The target is the Na+-translocating membrane potential-generating system MpsC domain-containing protein.

Target sequence: MNLASNDAKKLLAQLYNDVSRELFGVGTTLLKVTVANQMVTIQAKHKRAIRSMALAGEVPSLKLEVDFHLSLLYKRKLTEQLDNHFPEAIDVVLRDYDAHTQWAVTNILFHHPILD

Starting binder sequence: SEREEEARRLSEKILILLRRLIDLMEEILARAENGEPGDPEFRELLERFFKLIDKIQREVKRYMKIVSGEERRKARRLLRRLRRIRREFRRFQ

Here is the predicted structure of the unmutated complex.
């Protein structure tokens, strides 16, 4: 992998936010990209409305189900973008999202170390 | 297959639309709590809600025509939930 570290971080941040805009209509806040050897970690706080208490449980219940499936779709869309920009370089994308705090952590493991 | 690919794309579309609906519902509920329901911005949000939920129902019905088994049962349950939600939001009109 022959990408400059700063250029790679900028591209990764752009790809991450592109998926956020596609799925949620907005980018993220507090986005941080960290590179260590073969792993890239993207930490981001997603902006979402957090109030959902007015209806007798249908809205909060539907929101929970939709948020779960959207996190899976996010992982797939991001993986597609990563594969397009880093052909055959991505080993696995691991992601977790906490709906309460809206923090997401995504670890991208490359087959080989990322060099400056 | 082409039918499996169409079903996948449609389910993704429905999921994205559902996220938009949830955001819109939360905005409407927040404004109903803190503002005047007759306010033009509130009425515009409500119009967008009814247009969007109707669109989602059409897409789910289309999805039901191309899937079967558990996926079709899940889609039918979603339609029932959307009908209930739509009925509840009529109280803001």
């Amino acid at each position: 992998m022959n990408l400059a570290s700063n250029d790679a971080k900028k591209l990764l941040a752009q790809l991450y936010n592109d998926v956020s805009r596609e799925l949620f209509g907005v980018g993220t806040t507090l986005l941080k990209v960290t590179v260590a050897n073969q792993m890239v970690t993207i930490q981001a706080k997603h902006k979402r409305a957090i109030r959902s208490m007015a209806l007798a449980g249908e809205v909060p219940s539907l929101k929970l189900e939709v948020d779960f499936h959207l996190s899976l779709l996010y992982k797939r869309k991001l993986t597609e973008q990563l594969d397009n920009h880093f052909p055959e370089a991505i080993d696995v994308v691991l992601r977790d999202y906490d709906a309460h705090t809206q923090w997401a952590v995504t670890n991208i493991l490359f087959h080989h170390p990322i060099l400056d | 297959s082409e039918r499996e690919e169409e079903a996948r794309r449609l389910s993704e579309k429905i999921l994205i639309l559902l996220r938009r609906l949830i955001d819109l519902m939360e905005e409407i509920l927040a404004r109903a709590e803190n503002g005047e329901p007759g306010d033009p911005e509130f009425r515009e949000l409500l119009e967008r809600f009814f247009k969007l939920i109707d669109k989602i129902q059409r897409e789910v019905k289309r999805y039901m025509k191309i899937v079967s088994g558990e996926e079709r049962r899940k889609a039918r349950r979603l339609l029932r939930r959307l009908r209930r939600i739509r009925r509840e939001f009529r109280r803001f009109q």

Every structure and binding outcome described here was predicted by computation, and none was measured.

Round 1 made the change E88Q in the binder's third helix, and predicted affinity held level. Neither the glutamate nor the glutamine kept up a contact with the target, so removing the charge had no interaction to disturb. The starting design remained the template, the best design so far, on which each new change was made.

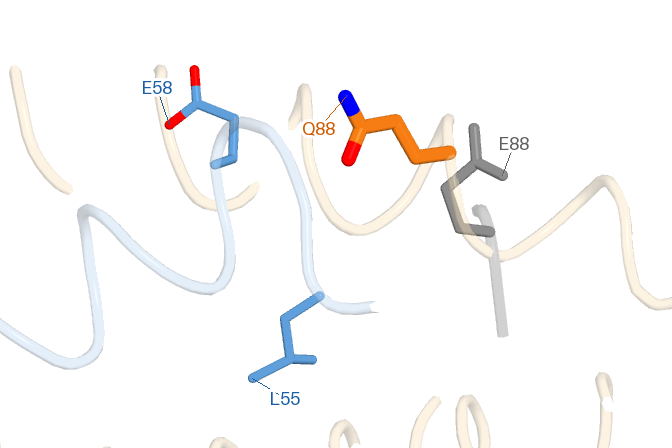
E88Q near target L55 and E58, with the old side chain in gray, the new one in orange and target residues in blue. Throughout, dashed lines are the polar contacts of just the one model drawn; the discussion ignores those that don't recur across predictions.

In round 2, R19K in the first helix ranked about even with the template. The arginine had rested against target F24, R48 and L70 and formed a salt bridge with D67, but it also put positive charge near R48 and K63. Lysine kept F24, L70 and the salt bridge while drawing away from the two basic residues, apparently an even trade.

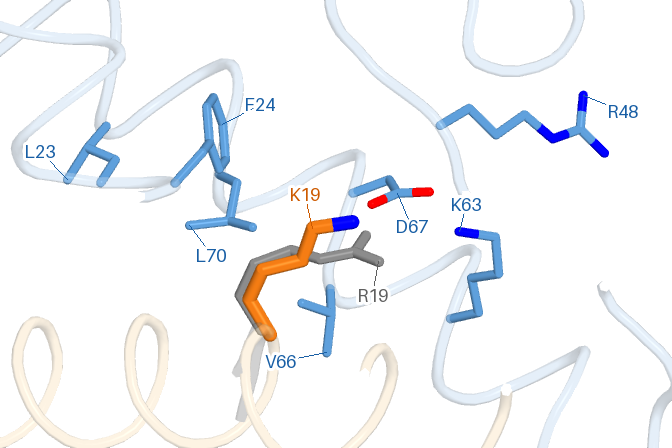
R19K with target F24, R48, K63, D67 and L70.

Round 3 tried L29V, further along the first helix, and predicted affinity rose. The leucine had made no lasting contact, whereas valine settled against L55 in a target loop. The shorter, branched side chain probably fitted this hydrophobic spot more easily. L29V became part of the template.

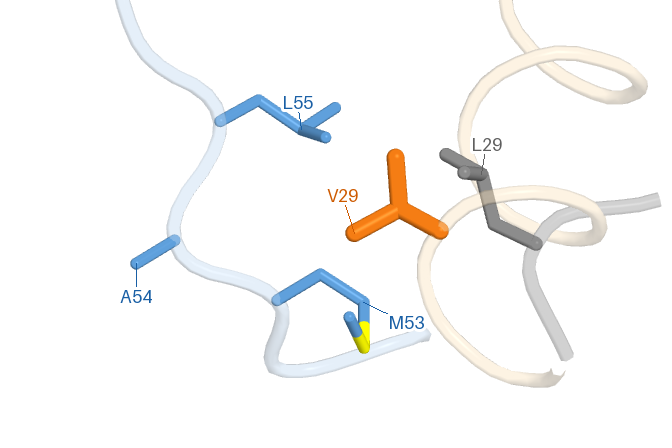
L29V beside target M53, A54 and L55.

R19I, in round 4, left predicted affinity essentially unchanged. Isoleucine lay against target F24, V66 and L70 and ended the charge conflict with R48. Elsewhere, binder R20 gained a hydrogen bond to the backbone of target E22, but binder L15 and I22 lost their contacts with target L70 and L62, respectively. Removing the positive charge was not enough to displace the template.

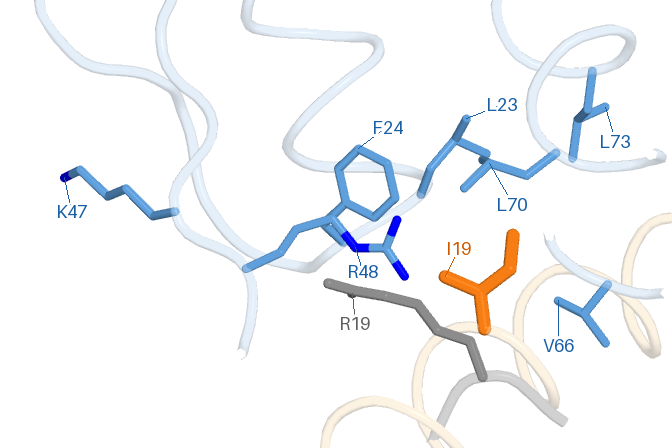
R19I among target F24, R48, V66 and L70.

Round 5 tested R81K in the third helix, with no real shift in ranking. Arginine had formed salt bridges with target E58 and E65, hydrogen-bonded to S61 and leaned on E58 and L62. Lysine retained only the E65 bridge and the packing against E58. A flexible, positive side chain seemed sufficient for this acidic patch, though the template kept its arginine.

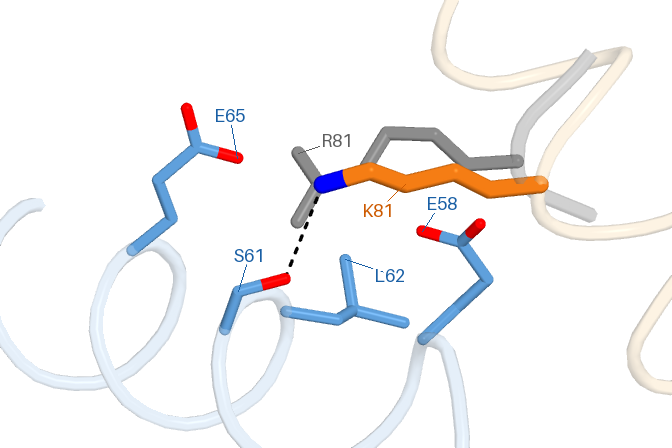
R81K with target E58, S61, L62 and E65.

With E26W in round 6, predicted affinity fell sharply. The glutamate had touched target R51 and paired with K63. Tryptophan reached I50, L55, V59 and K63, but it could not form the salt bridge, and binder D23 also lost its bridge to target R48. The new hydrophobic contacts probably could not make up for placing a bulky ring in polar surroundings.

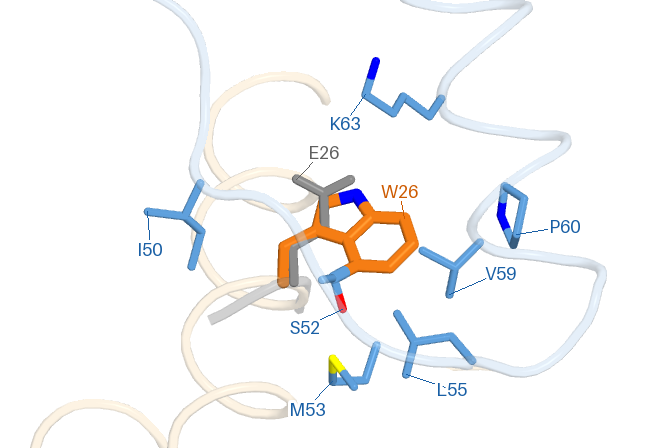
E26W with target I50, L55, V59 and K63.

Round 7 introduced E88K, which ranked worse. The glutamate had only grazed target A56, and the lysine only grazed E58. Meanwhile binder R81 and I85 both stopped packing against target E58. Since glutamine had been tolerated here, the added positive charge may have unsettled how the third helix met that residue.

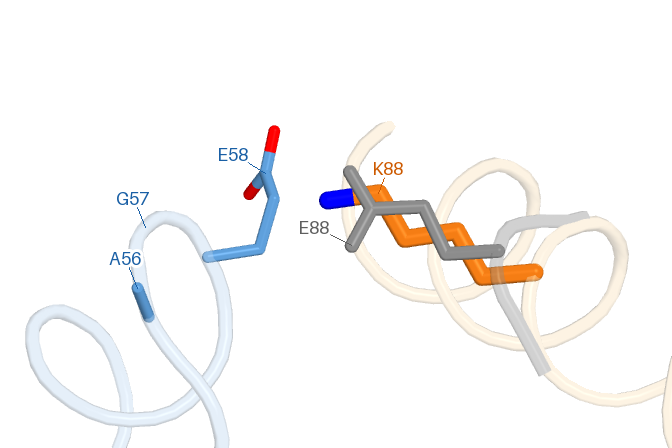
E88K near target A56, G57 and E58.

Predicted affinity was lower for L15I in round 8. Leucine, in the first helix, had spanned V66, H69, L70 and L73 along a target helix, while isoleucine reached only H69 and L70. The two side chains are the same size, but isoleucine branches closer to the backbone, which likely kept it from covering the whole patch.

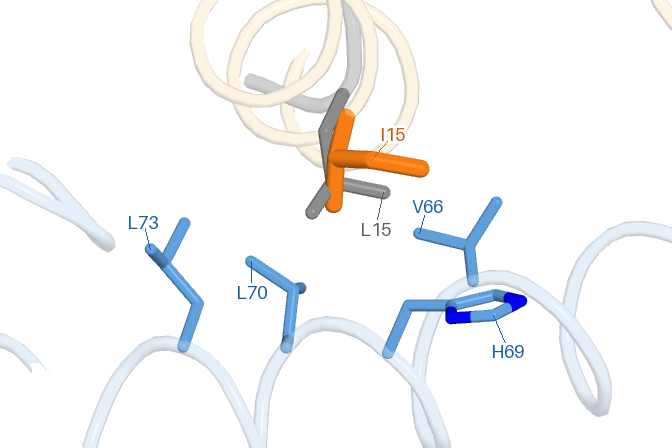
L15I against target V66, H69, L70 and L73.

Round 9 reversed a charge with R19E, and predicted affinity rose. Glutamate kept the contacts with target F24 and L70 and formed salt bridges with R48 and R51, where arginine had faced R48 with a like charge. These attractions appeared to outweigh the glutamate's closeness to the acidic target D67. Binder E26 also came to rest on target A49, although binder I22 lost target L62 and binder D23 lost its bridge to R48. R19E joined L29V in the template.

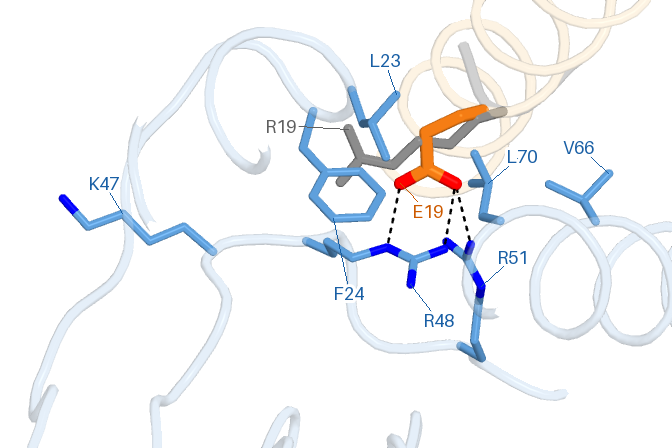
R19E with target F24, R48, R51 and L70.

In round 10, I16M lowered predicted affinity. Both side chains sat against target L23, and the only contact lost was between binder E26 and target A49. The contacts do not clearly explain the result, though the more flexible methionine may have been a looser fit.

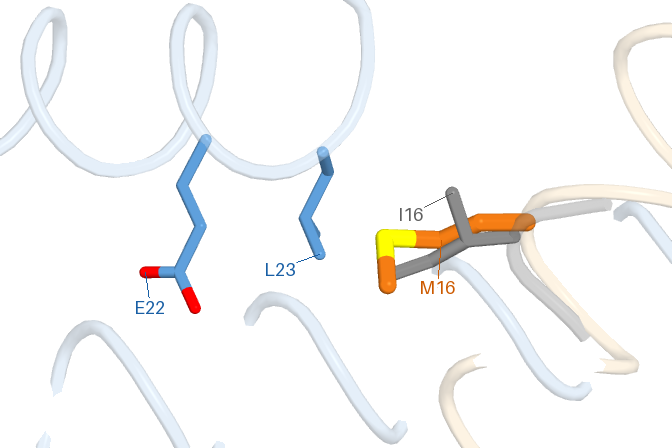
I16M beside target E22 and L23.

L78I, the change in round 11, ranked on a par with the template. This third-helix leucine had just brushed target L62, and isoleucine made no consistent contact. The position seemed too peripheral for the swap to matter.

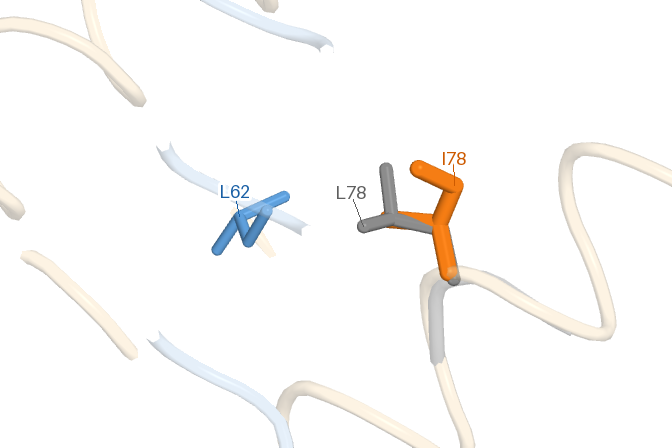
L78I near target L62.

Round 12 made the change L18K, and predicted affinity fell. Lysine still touched target V66, as leucine had, but it brought a charge to a hydrophobic surface, a probable cost. Binder I22 regained target L62, while binder E19 lost target F24 and binder E26 lost target A49.

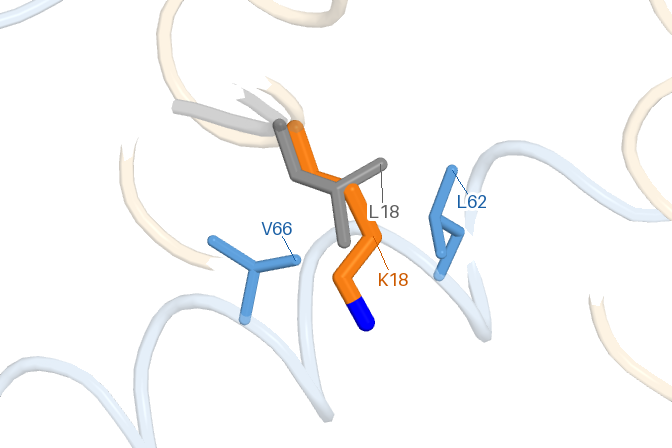
L18K with target L62 and V66.

E19F ranked worse in round 13. Phenylalanine lay against target F24, R48 and L70, but it gave up the salt bridges with R48 and R51. Binder I22 again picked up target L62, and binder E26 slipped off target A49. Together with the isoleucine result, this suggested that hydrophobic contact alone could not match what an acid offered at position 19.

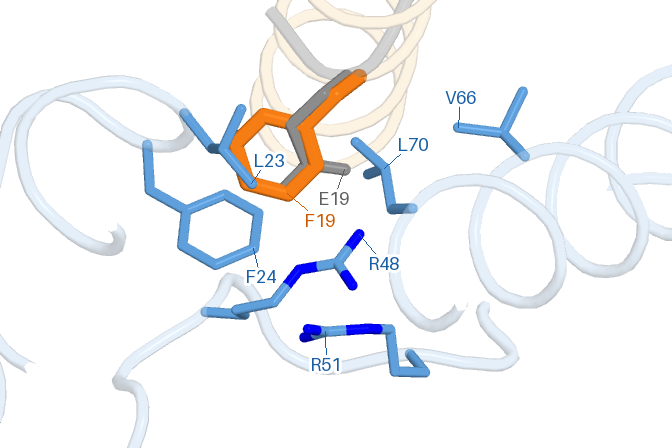
E19F among target F24, R48, R51 and L70.

Round 14 tried R20K, and predicted affinity stayed about where it was. The arginine had hydrogen-bonded to the backbone of target L23 and touched F24, whereas lysine held no regular contact. Those interactions evidently added little, and the template was left as it stood.

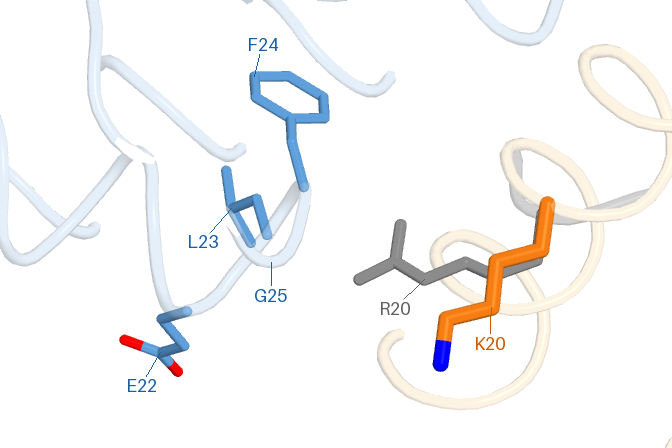
R20K near target E22, L23 and F24.

In round 15, R81W ranked far worse. Tryptophan pressed against target E58, V59 and L62 but lost the salt bridges with E58 and E65 and the hydrogen bond to S61. Binder M25 also lost target V59, and binder R84 and I85 no longer packed against target E58. Unlike lysine, the ring supplied no positive charge, and its bulk probably pushed its neighbours out of place.

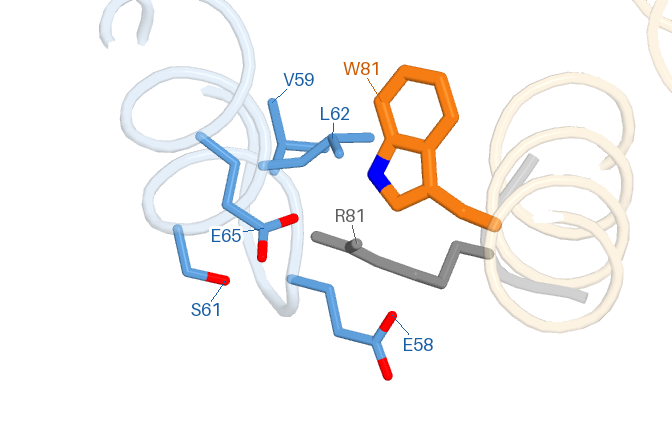
R81W with target E58, V59, S61, L62 and E65.

Predicted affinity was higher with D23N in round 16. The binder's aspartate had formed a salt bridge with target R51. Asparagine instead hydrogen-bonded to the backbone of target A49, and binder I22 recovered its contact with target L62. An amide can donate a hydrogen bond where a carboxylate cannot, which may have seated the first helix better against the target loop. D23N was carried forward with L29V and R19E.

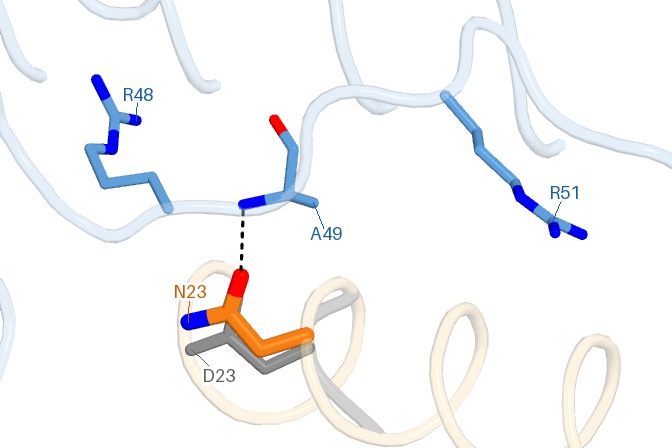
D23N with target R48, A49 and R51.

Round 17 restored the original residue with E19R, and predicted affinity fell steeply. Arginine touched target F24, R48, V66 and L70, but the salt bridge with R48 gave way to a pairing of like charges. Binder N23 and E26 both lost their hold on target A49. This supported the inference that the acid at position 19 helped keep the helix against the loop.

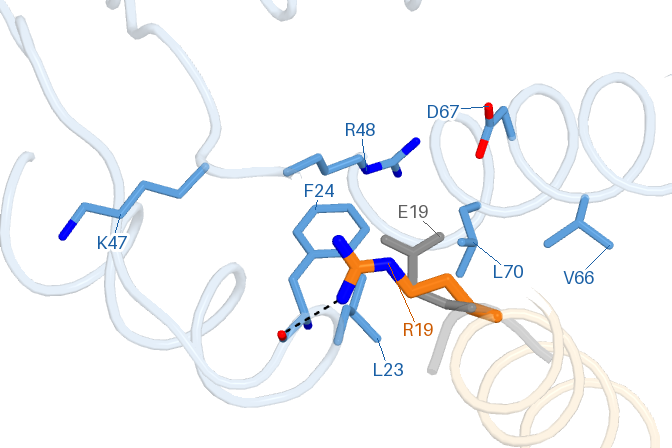
E19R with target F24, R48, V66, D67 and L70.

M25I, in round 18, made no appreciable difference to the ranking. Methionine and isoleucine both rested on target V59, so either hydrophobic shape seemed to serve. The template kept methionine.

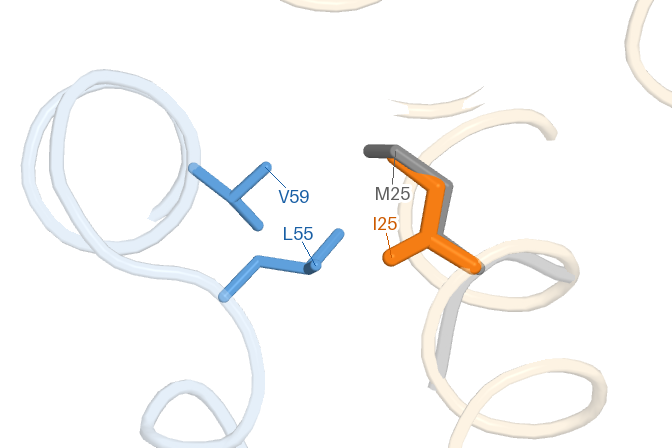
M25I beside target L55 and V59.

Round 19 shortened an acid with E26D, and predicted affinity was about the same. Aspartate kept the contact with target A49 but lost the glutamate's hydrogen bond to the backbone of I50. That bond appeared dispensable, and the change was not adopted.

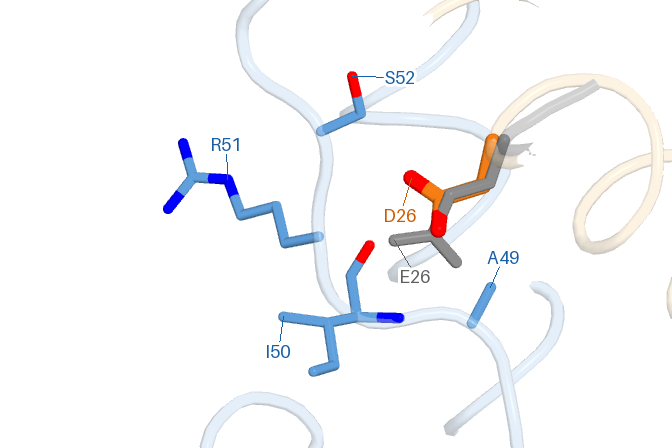
E26D with target A49, I50, R51 and S52.

The best design overall was the template from round 16, carrying R19E/D23N/L29V. It ranked far better than the starting design, and its interface was predicted with confidence.

Final binder sequence: SEREEEARRLSEKILILLERLINLMEEIVARAENGEPGDPEFRELLERFFKLIDKIQREVKRYMKIVSGEERRKARRLLRRLRRIRREFRRFQ

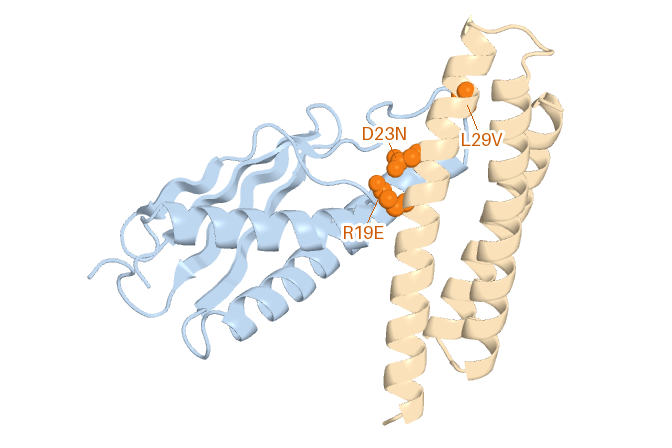
The final complex, with the target in pale blue, the binder in pale orange and the side chains that differ from the start as orange spheres.

For this target, the predictions favor a hydrophobic stripe along the binder's first helix. Binder L15, L18 and I22 covered the target helix from L62 to L70, with binder I16 on target L23, M25 on V59 and V29 on L55. Shape mattered within this stripe: leucine was preferred to isoleucine at 15, isoleucine to methionine at 16 and valine to leucine at 29, while position 25 accepted methionine or isoleucine.

Facing the target's basic loop, the predictions favor glutamate at binder position 19 to pair with R48, asparagine at 23 to bond with the A49 backbone, and an acid of either length at 26. Binder E12 also paired with target R76 and K77, though it was never varied. On the third helix, position 81 did best with arginine or lysine facing target E58 and E65. It was backed by the untested binder residues R84, I85 and F89, which met target E58, V59 and L55.

The predictions weigh most heavily against tryptophan at binder position 26 or 81 and a return to arginine at 19. They also disfavor phenylalanine in place of E19 and lysine at 18 or 88. Several of these changes made new contacts of their own while costing others nearby, so a side chain is best judged by its modelled effect on the whole interface.